# Designing a minibinder against a DUF4426 domain-containing protein

The target was a DUF4426 domain-containing protein from Methylophaga sp.

Target sequence: MNKSFLQSVLSIVILMMTFSAQAQALWGETTLGMTPSEVIKMVEGSYLNEEGDTLETGAKELVQLDDLRVIKELYNVKFYFIDDALTQVTLNLIKQRSFPLTLLVFQSLTDALSSKYGKPLSRKIDSIKRIKTADAYWLSDGTIIDLQVKAVDDDPTSLNITYQLHLDPQQKSSTDLENL

Starting binder sequence: NITEEIIRILLPIIKSLLDQLAEKYKGDKEKMAVINLFQIAYNELEDQFNTGSGDLEDIKNALISFLKWVLRFARKAAQGDLSEFKDIARAYAQ

Computed backbone of the complex, before any changes:
């Protein structure tokens, strides 16, 4: 059984379960609130990473997937948990280049993500002093997809794609507040 | 090898295209800022190839993607629609 077929079947099953249960889709087959064990079962090749990062939110990387190929580039995928519940997935470009060369990847990713999710809600390339950034984000069914590029001086440029729950208060509908 | 031969064909084609764009839009600050960014990216890819500091397949794939991006710019610039390149122009006008 090849990886593409298995991943497709698992994605369909997870999607059906999340629509009926309460789980919010994050990335690929994963949903908000999954435990590290559930992510490892869902994501072929992923593993526990006890030396993972901790975000300012307190979310800790407990699961990682190495060398995921996306559009001719390789990414390390990091899964972040608060109290063993999945809250964020981040794809990190492995090969670091200059900002101009990384913009090629940014443009290709922006085209692909826009094809999947529609036009970005925001797209901005900026330069403030020694910091250059390129940012784009999409909203899909309550999930923010945030593509970020950052370079400081002539340092190698970082690129990542972050999937997380949309927590912007401006996105709360007036119906959420009607009975107050 | 075949990958190296493809790179040797692509480099002068892309360089010629960038030179033609720079001449065509000489004096147009917005378009020239984007062209200058393209020239920086080209020089880095050429340097990686000439010094052997990069993987040949990566360099080839980057050059193909880069050519598509430059051609997209050329088409949009000719149509007068630089909306997707304005942020780049502003960031690289320095």
């Amino acid at each position: 059984m090849n990886k593409s077929f298995l991943q497709s079947v698992l994605s369909i099953v997870i999607l059906m379960m999340t629509f009926s249960a309460q789980a919010q889709a994050l990335w690929g087959e994963t949903t908000l609130g999954m435990t590290p064990s559930e992510v490892i079962k869902m994501v072929e090749g992923s593993y526990l990473n006890e030396e993972g990062d901790t975000l300012e939110t307190g979310a800790k990387e407990l699961v990682q997937l190495d060398d995921l190929r996306v559009i001719k580039e390789l990414y390390n995928v990091k899964f972040y948990f608060i109290d063993d519940a999945l809250t964020q997935v981040t794809l990190n470009l492995i090969k670091q280049r200059s900002f101009p060369l990384t913009l090629l990847v940014f443009q290709s990713l922006t085209d692909a993500l826009s094809s999947k999710y529609g036009k970005p809600l925001s797209r901005k390339i900026d330069s403030i002093k020694r910091i250059k950034t390129a940012d784009a984000y999409w909203l899909s069914d309550g999930t923010i997809i945030d593509l970020q590029v950052k370079a400081v001086d002539d340092d190698p440029t970082s690129l990542n794609i972050t999937y997380q729950l949309h927590l912007d208060p401006q996105q709360k509908s007036s119906t959420d507040l009607e009975n107050l | 090898n075949i990958t190296e031969e493809i790179i040797r064909i692509l480099l002068p084609i892309i360089k010629s295209l960038l030179d033609q764009l720079a001449e065509k839009y000489k004096g147009d600050k917005e378009k020239m800022a984007v062209i200058n960014l393209f020239q920086i990216a080209y020089n880095e890819l050429e340097d990686q190839f000439n010094t052997g500091s990069g993987d040949l397949e990566d360099i080839k794939n980057a050059l193909i993607s880069f050519l598509k991006w430059v051609l997209r710019f050329a088409r949009k610039a000719a149509q007068g629609d630089l909306s997707e390149f304005k942020d780049i122009a502003r960031a690289y006008a320095q």

All structures and binding effects described here were predicted by computation, and none was measured.

## Step 1: D58Q and E84F

The D58Q/E84F variant was predicted to be a weaker binder than the starting design. The swaps removed negative charges from the binder's helix 3 and the loop after it. Neither design could be placed reliably on the target, so contacts could not explain the loss.

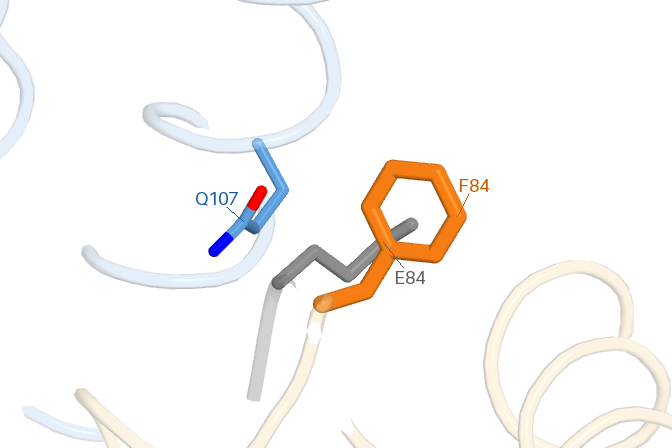
E84F beside target Q107, with the old side chain in gray, the new one in orange and target residues in blue. In every panel, a dashed line is a polar contact in that particular model; the text follows the consensus of the predictions, so the two can differ.

## Step 2: W69H

Against the target, the W69H form performed worse in the prediction than the starting design. Histidine gave helix 3 a smaller, more polar ring, and the binder's placement remained uncertain.

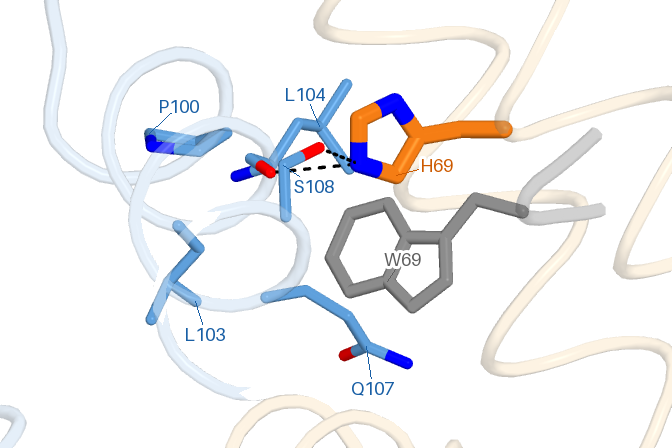
W69H with target P100, L103, L104, Q107 and S108.

## Step 3: D58R and A91P

D58R with A91P rendered the binder less potent in predicted binding. One swap reversed a charge in helix 3, and the other put proline, which tends to disrupt helices, into helix 4. Without a dependable pose, neither could be singled out.

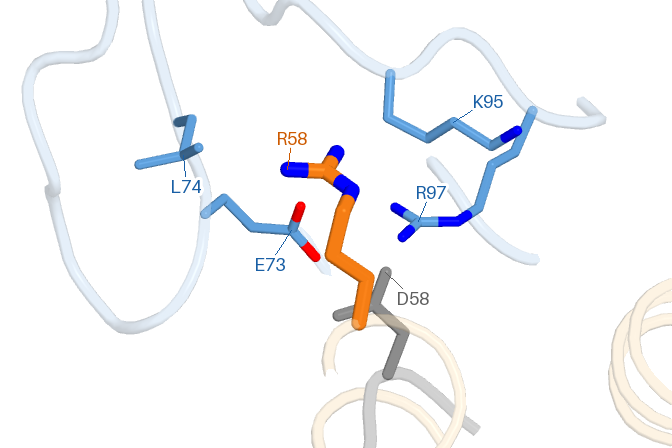
D58R with target E73, L74, K95 and R97.

## Step 4: Q48M and D87N

The Q48M/D87N variant was computed to bind more weakly than the starting design. Helix 2 traded an amide for a nonpolar side chain and helix 4 lost a charge, but no clear interface emerged.

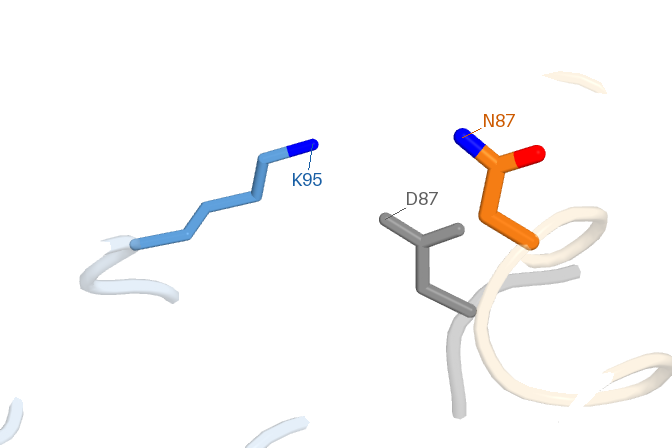
D87N near target K95, with the old binder laid onto the new pose.

## Step 5: A41F

The A41F form was predicted to perform worse against the target than the starting design. Adding an aromatic ring at this point on helix 2 left the binding mode unresolved.

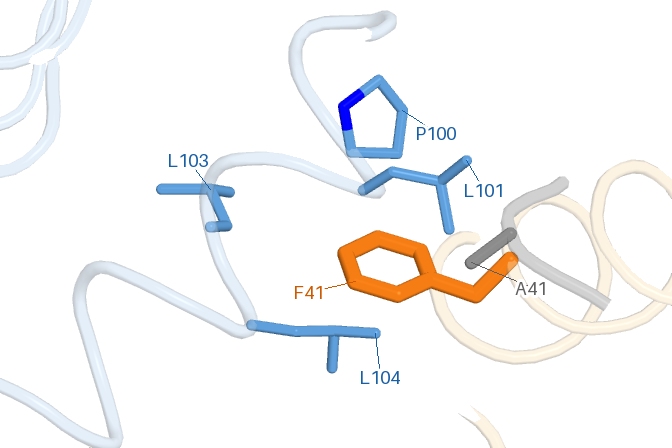
A41F with target P100, L101, L103 and L104.

## Step 6: R72K and I88H

R72K with I88H lowered the binder's modelled potency. Helix 3 kept its positive charge, while helix 4 exchanged a hydrophobic side chain for a polar ring. There were again no trustworthy contacts to interpret.

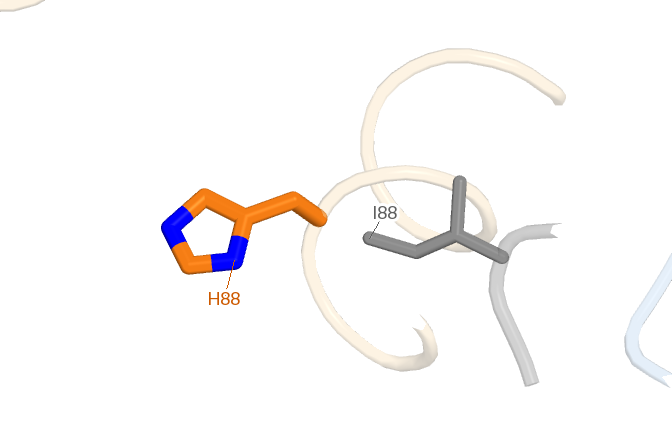
I88H, with the old binder laid onto the new pose and no target residue close enough to be drawn.

## Step 7: L45G

The L45G variant was expected to be a weaker binder than the starting design. Glycine removed a nonpolar side chain and may have loosened helix 2, though the pose was too uncertain to offer an explanation.

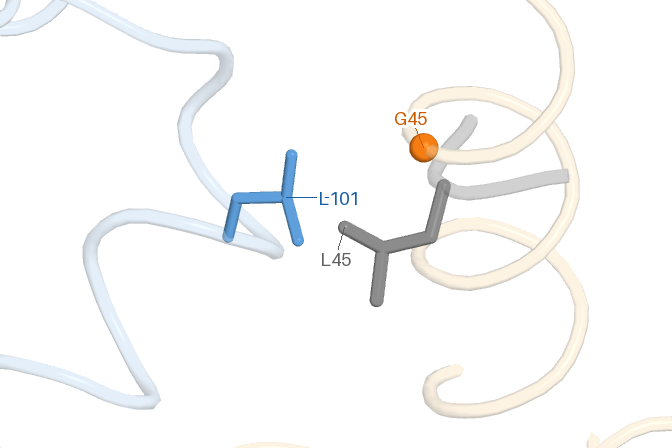
L45G beside target L101.

## Step 8: L37I and D87F

Against the target, the L37I/D87F form fared worse in the computation than the starting design. Helix 2 received an isomer of leucine, and helix 4 an aromatic ring in place of an acid. The binder still found no convincing position.

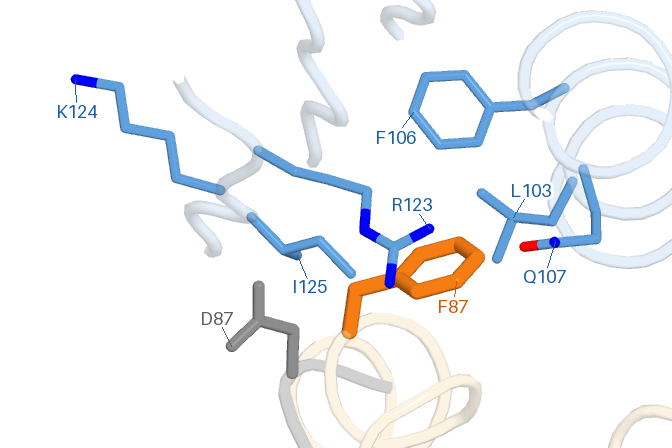
D87F with target L103, F106, Q107, R123, K124 and I125.

## Step 9: I40L and W69S

I40L with W69S made the binder less potent in the prediction. A conservative swap in helix 2 accompanied the loss of a large ring in helix 3, with no reliable pose to explain the result. The starting sequence remained the best design so far.

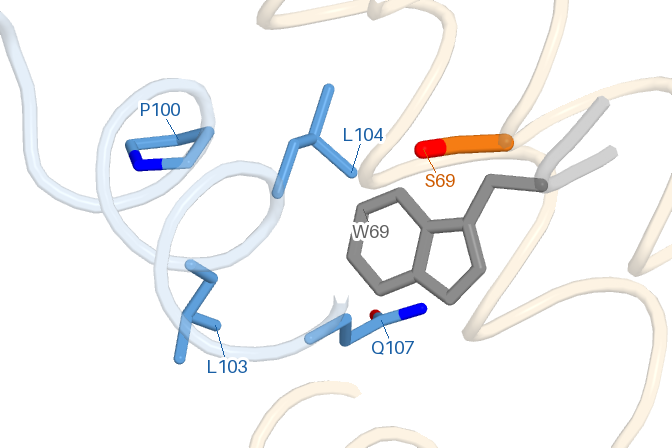
W69S with target P100, L103, L104 and Q107.

## Step 10: L37W

The L37W variant was predicted to be a far stronger binder than the starting design. Where the leucine version had no settled pose, W37 on helix 2 lay against P100, L103 and L104 of a target helix and hydrogen-bonded to the backbone of P100.

Tryptophan combines a broad nonpolar face with a ring NH that can donate a hydrogen bond. Leucine and isoleucine offer neither feature, which probably explains why tryptophan anchored the binder on this hydrophobic patch. L37W was carried forward.

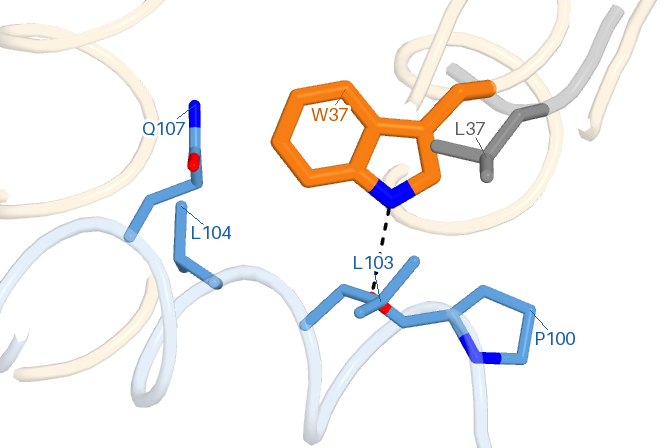
L37W with target P100, L103, L104 and Q107.

## Step 11: A62L

Against the target, the A62L form was predicted to perform far better than the best design so far. On helix 3, alanine had only grazed target L104, whereas leucine rested against R97 in a target loop. Binder S65 also gained a hydrogen bond to target S108.

Arginine has a nonpolar stretch below its charged tip, and the longer leucine plausibly used that surface to seat helix 3 more snugly. A62L was kept alongside L37W.

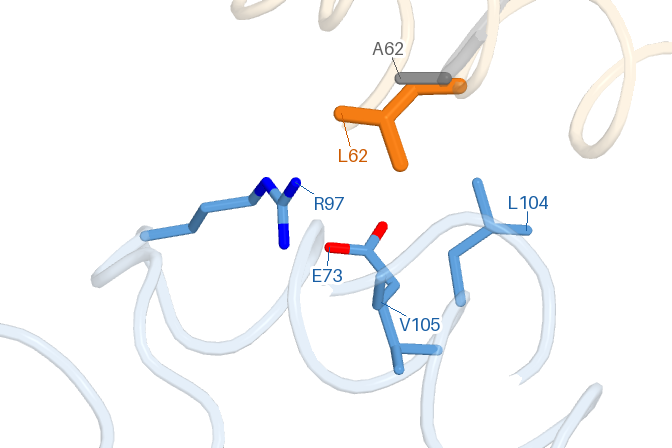
A62L with target E73, R97, L104 and V105.

## Step 12: W69N

W69N rendered the binder less potent in the model than the best design so far. The tryptophan had covered target L104, Q107, S108 and D111 and hydrogen-bonded to S108. Asparagine reached only Q107. Binder I88 shifted from target Q107 to I125, and binder E84 lost a backbone hydrogen bond to Q107 while moving away from the like charge of D111.

A small amide apparently could not replace a ring spanning so much of the target helix, so W69 stayed.

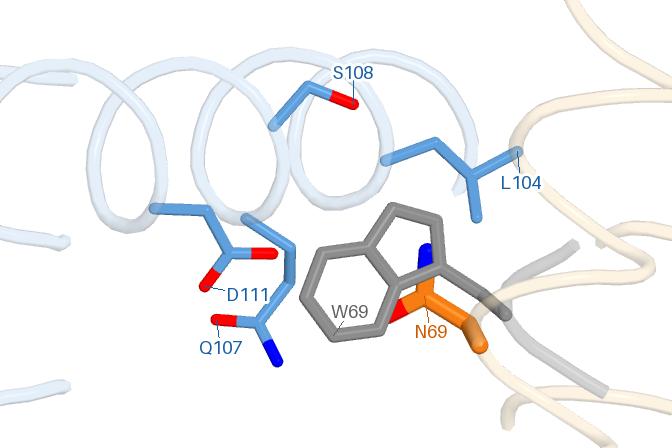
W69N with target L104, Q107, S108 and D111.

## Step 13: N61K

The N61K variant was about the same in predicted binding as the best design so far. Asparagine on helix 3 had leaned against target K72. Lysine kept that contact and added a hydrogen bond to the K72 backbone and a salt bridge to target E73, but it also came close to the positive R97.

Elsewhere, binder A91 met target I125, while binder E44 left target L101 and the S65 bond to S108 disappeared. Gains and losses may have cancelled on this surface of mixed charge, and the swap was not kept.

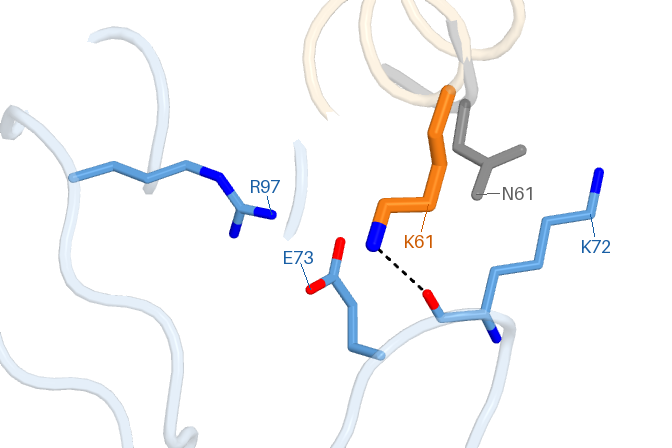
N61K with target K72, E73 and R97.

## Step 14: W69Q and D87F

The W69Q/D87F form was computed to perform worse against the target than the best design so far. Glutamine touched target Q107 and hydrogen-bonded to D111, but lacked the tryptophan's contacts with L104 and S108. On helix 4, D87 had formed a salt bridge with target R123 and touched I125. Phenylalanine gave up that bridge and spread across F106, R123, K124 and I125.

Binder A91 reached target I125, but the salt bridge from binder R72 to target D111 was lost, as were hydrogen bonds from binder S65 and E84. Losing W69 could account for the decline, as in step 12, though D87F was never tested alone. Both swaps were dropped.

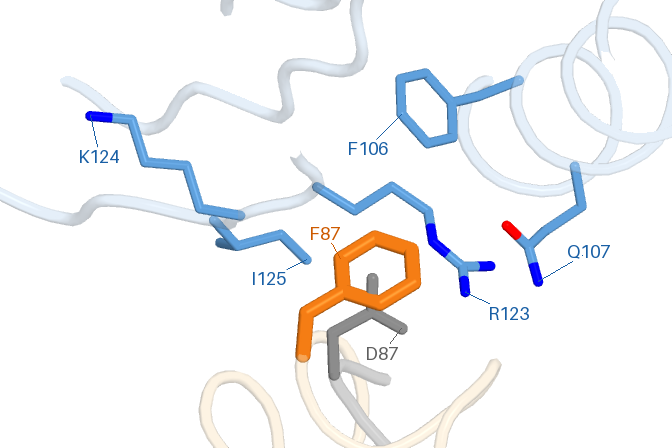
D87F with target F106, Q107, R123, K124 and I125.

## Step 15: F66I and F85I

F66I with F85I left the binder's predicted potency about unchanged. On helix 3, isoleucine met target L104 as phenylalanine had. In the binder's loop, F85 had merely brushed target Q107, and I85 made no lasting contact.

Binder I88 gained contact with target I125, while W69 drew away from L104, and both W69 and S65 lost their hydrogen bonds to S108. Neither phenylalanine ring seemed essential, but the swaps were not adopted.

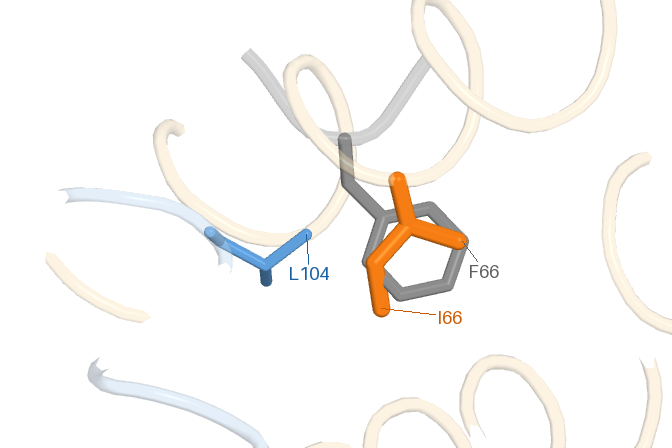
F66I beside target L104.

## Step 16: S65T

The S65T variant was predicted to bind about as well as the best design so far. Serine on helix 3 had hydrogen-bonded to target S108, while threonine only skimmed L104 and S108. This suggested that the bond contributed little, and that the gain in step 11 owed more to the leucine itself. Serine was retained.

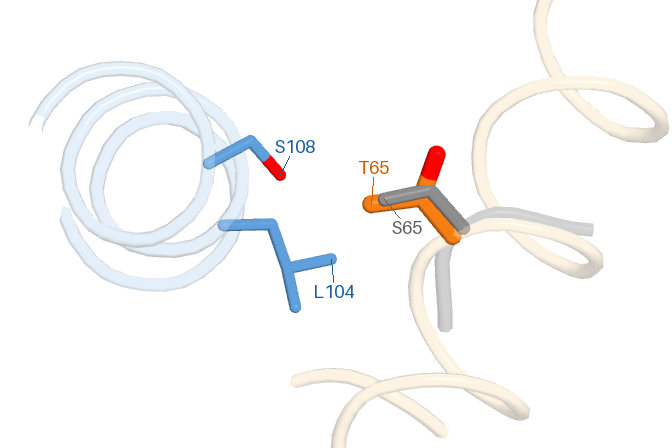
S65T with target L104 and S108.

## Step 17: F66L and A91V

Against the target, the F66L/A91V form performed better in the prediction than the best design so far. L66 preserved the contact with target L104. On helix 4, alanine had scarcely reached target I125, but valine lay along I125, D126 and S127 of a target strand.

Binder D87 gained a hydrogen bond to the I125 backbone, I88 also met I125, and binder D58 formed a salt bridge with target K95. Binder W69 lost packing against L104 and S108, and E84 lost its backbone bond to Q107. Valine's extra bulk may have settled helix 4 against the strand, but the two swaps were not separated, so neither could claim the gain. Both were kept.

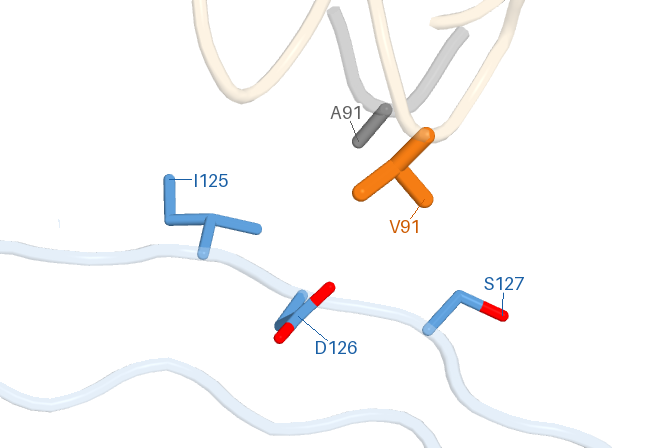
A91V with target I125, D126 and S127.

## The final design

The best design overall carried L37W, A62L, F66L and A91V. It was predicted to bind far better than the starting design, with a confidently modelled interface.

Final binder sequence: NITEEIIRILLPIIKSLLDQLAEKYKGDKEKMAVINWFQIAYNELEDQFNTGSGDLEDIKNLLISLLKWVLRFARKAAQGDLSEFKDIARVYAQ

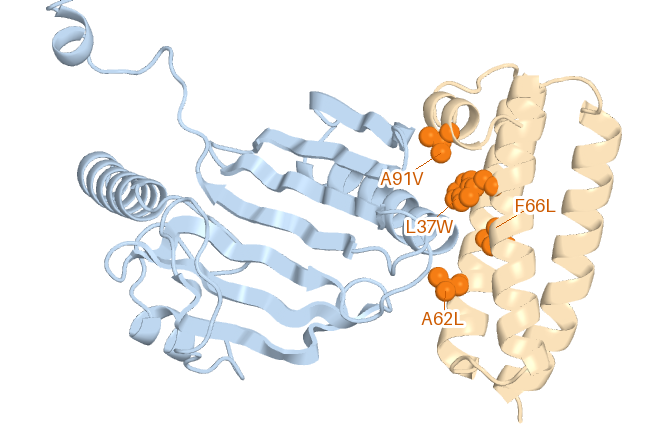
The whole final complex, with the target in pale blue, the binder in pale orange and the side chains that differ from the start as orange spheres.

## What this target wants from a binder

The predictions favored nonpolar coverage of the target helix around P100 to L104. Tryptophan at binder position 37 supplied both a broad surface and a backbone hydrogen bond, supported by binder I40, L45 and L66. Position 62 favored leucine over alanine against target R97, and position 69 favored tryptophan against Q107, S108 and D111. Position 66 accommodated phenylalanine, isoleucine or leucine.

In the final model, binder I88 and V91 provided nonpolar contact with the target strand at I125, and binder D87 and R90 hydrogen-bonded to its backbone. Complementary charges completed the interface: binder D58 with target K95 and R97, binder K68 and R72 with target D111, and binder D87 with target R123.

The predictions argued most consistently against smaller polar residues at position 69, since every design that replaced that tryptophan fared worse. They also gave no reason to pursue polar contacts for their own sake, as adding a salt bridge at position 61 or losing a hydrogen bond at position 65 left expected binding about the same.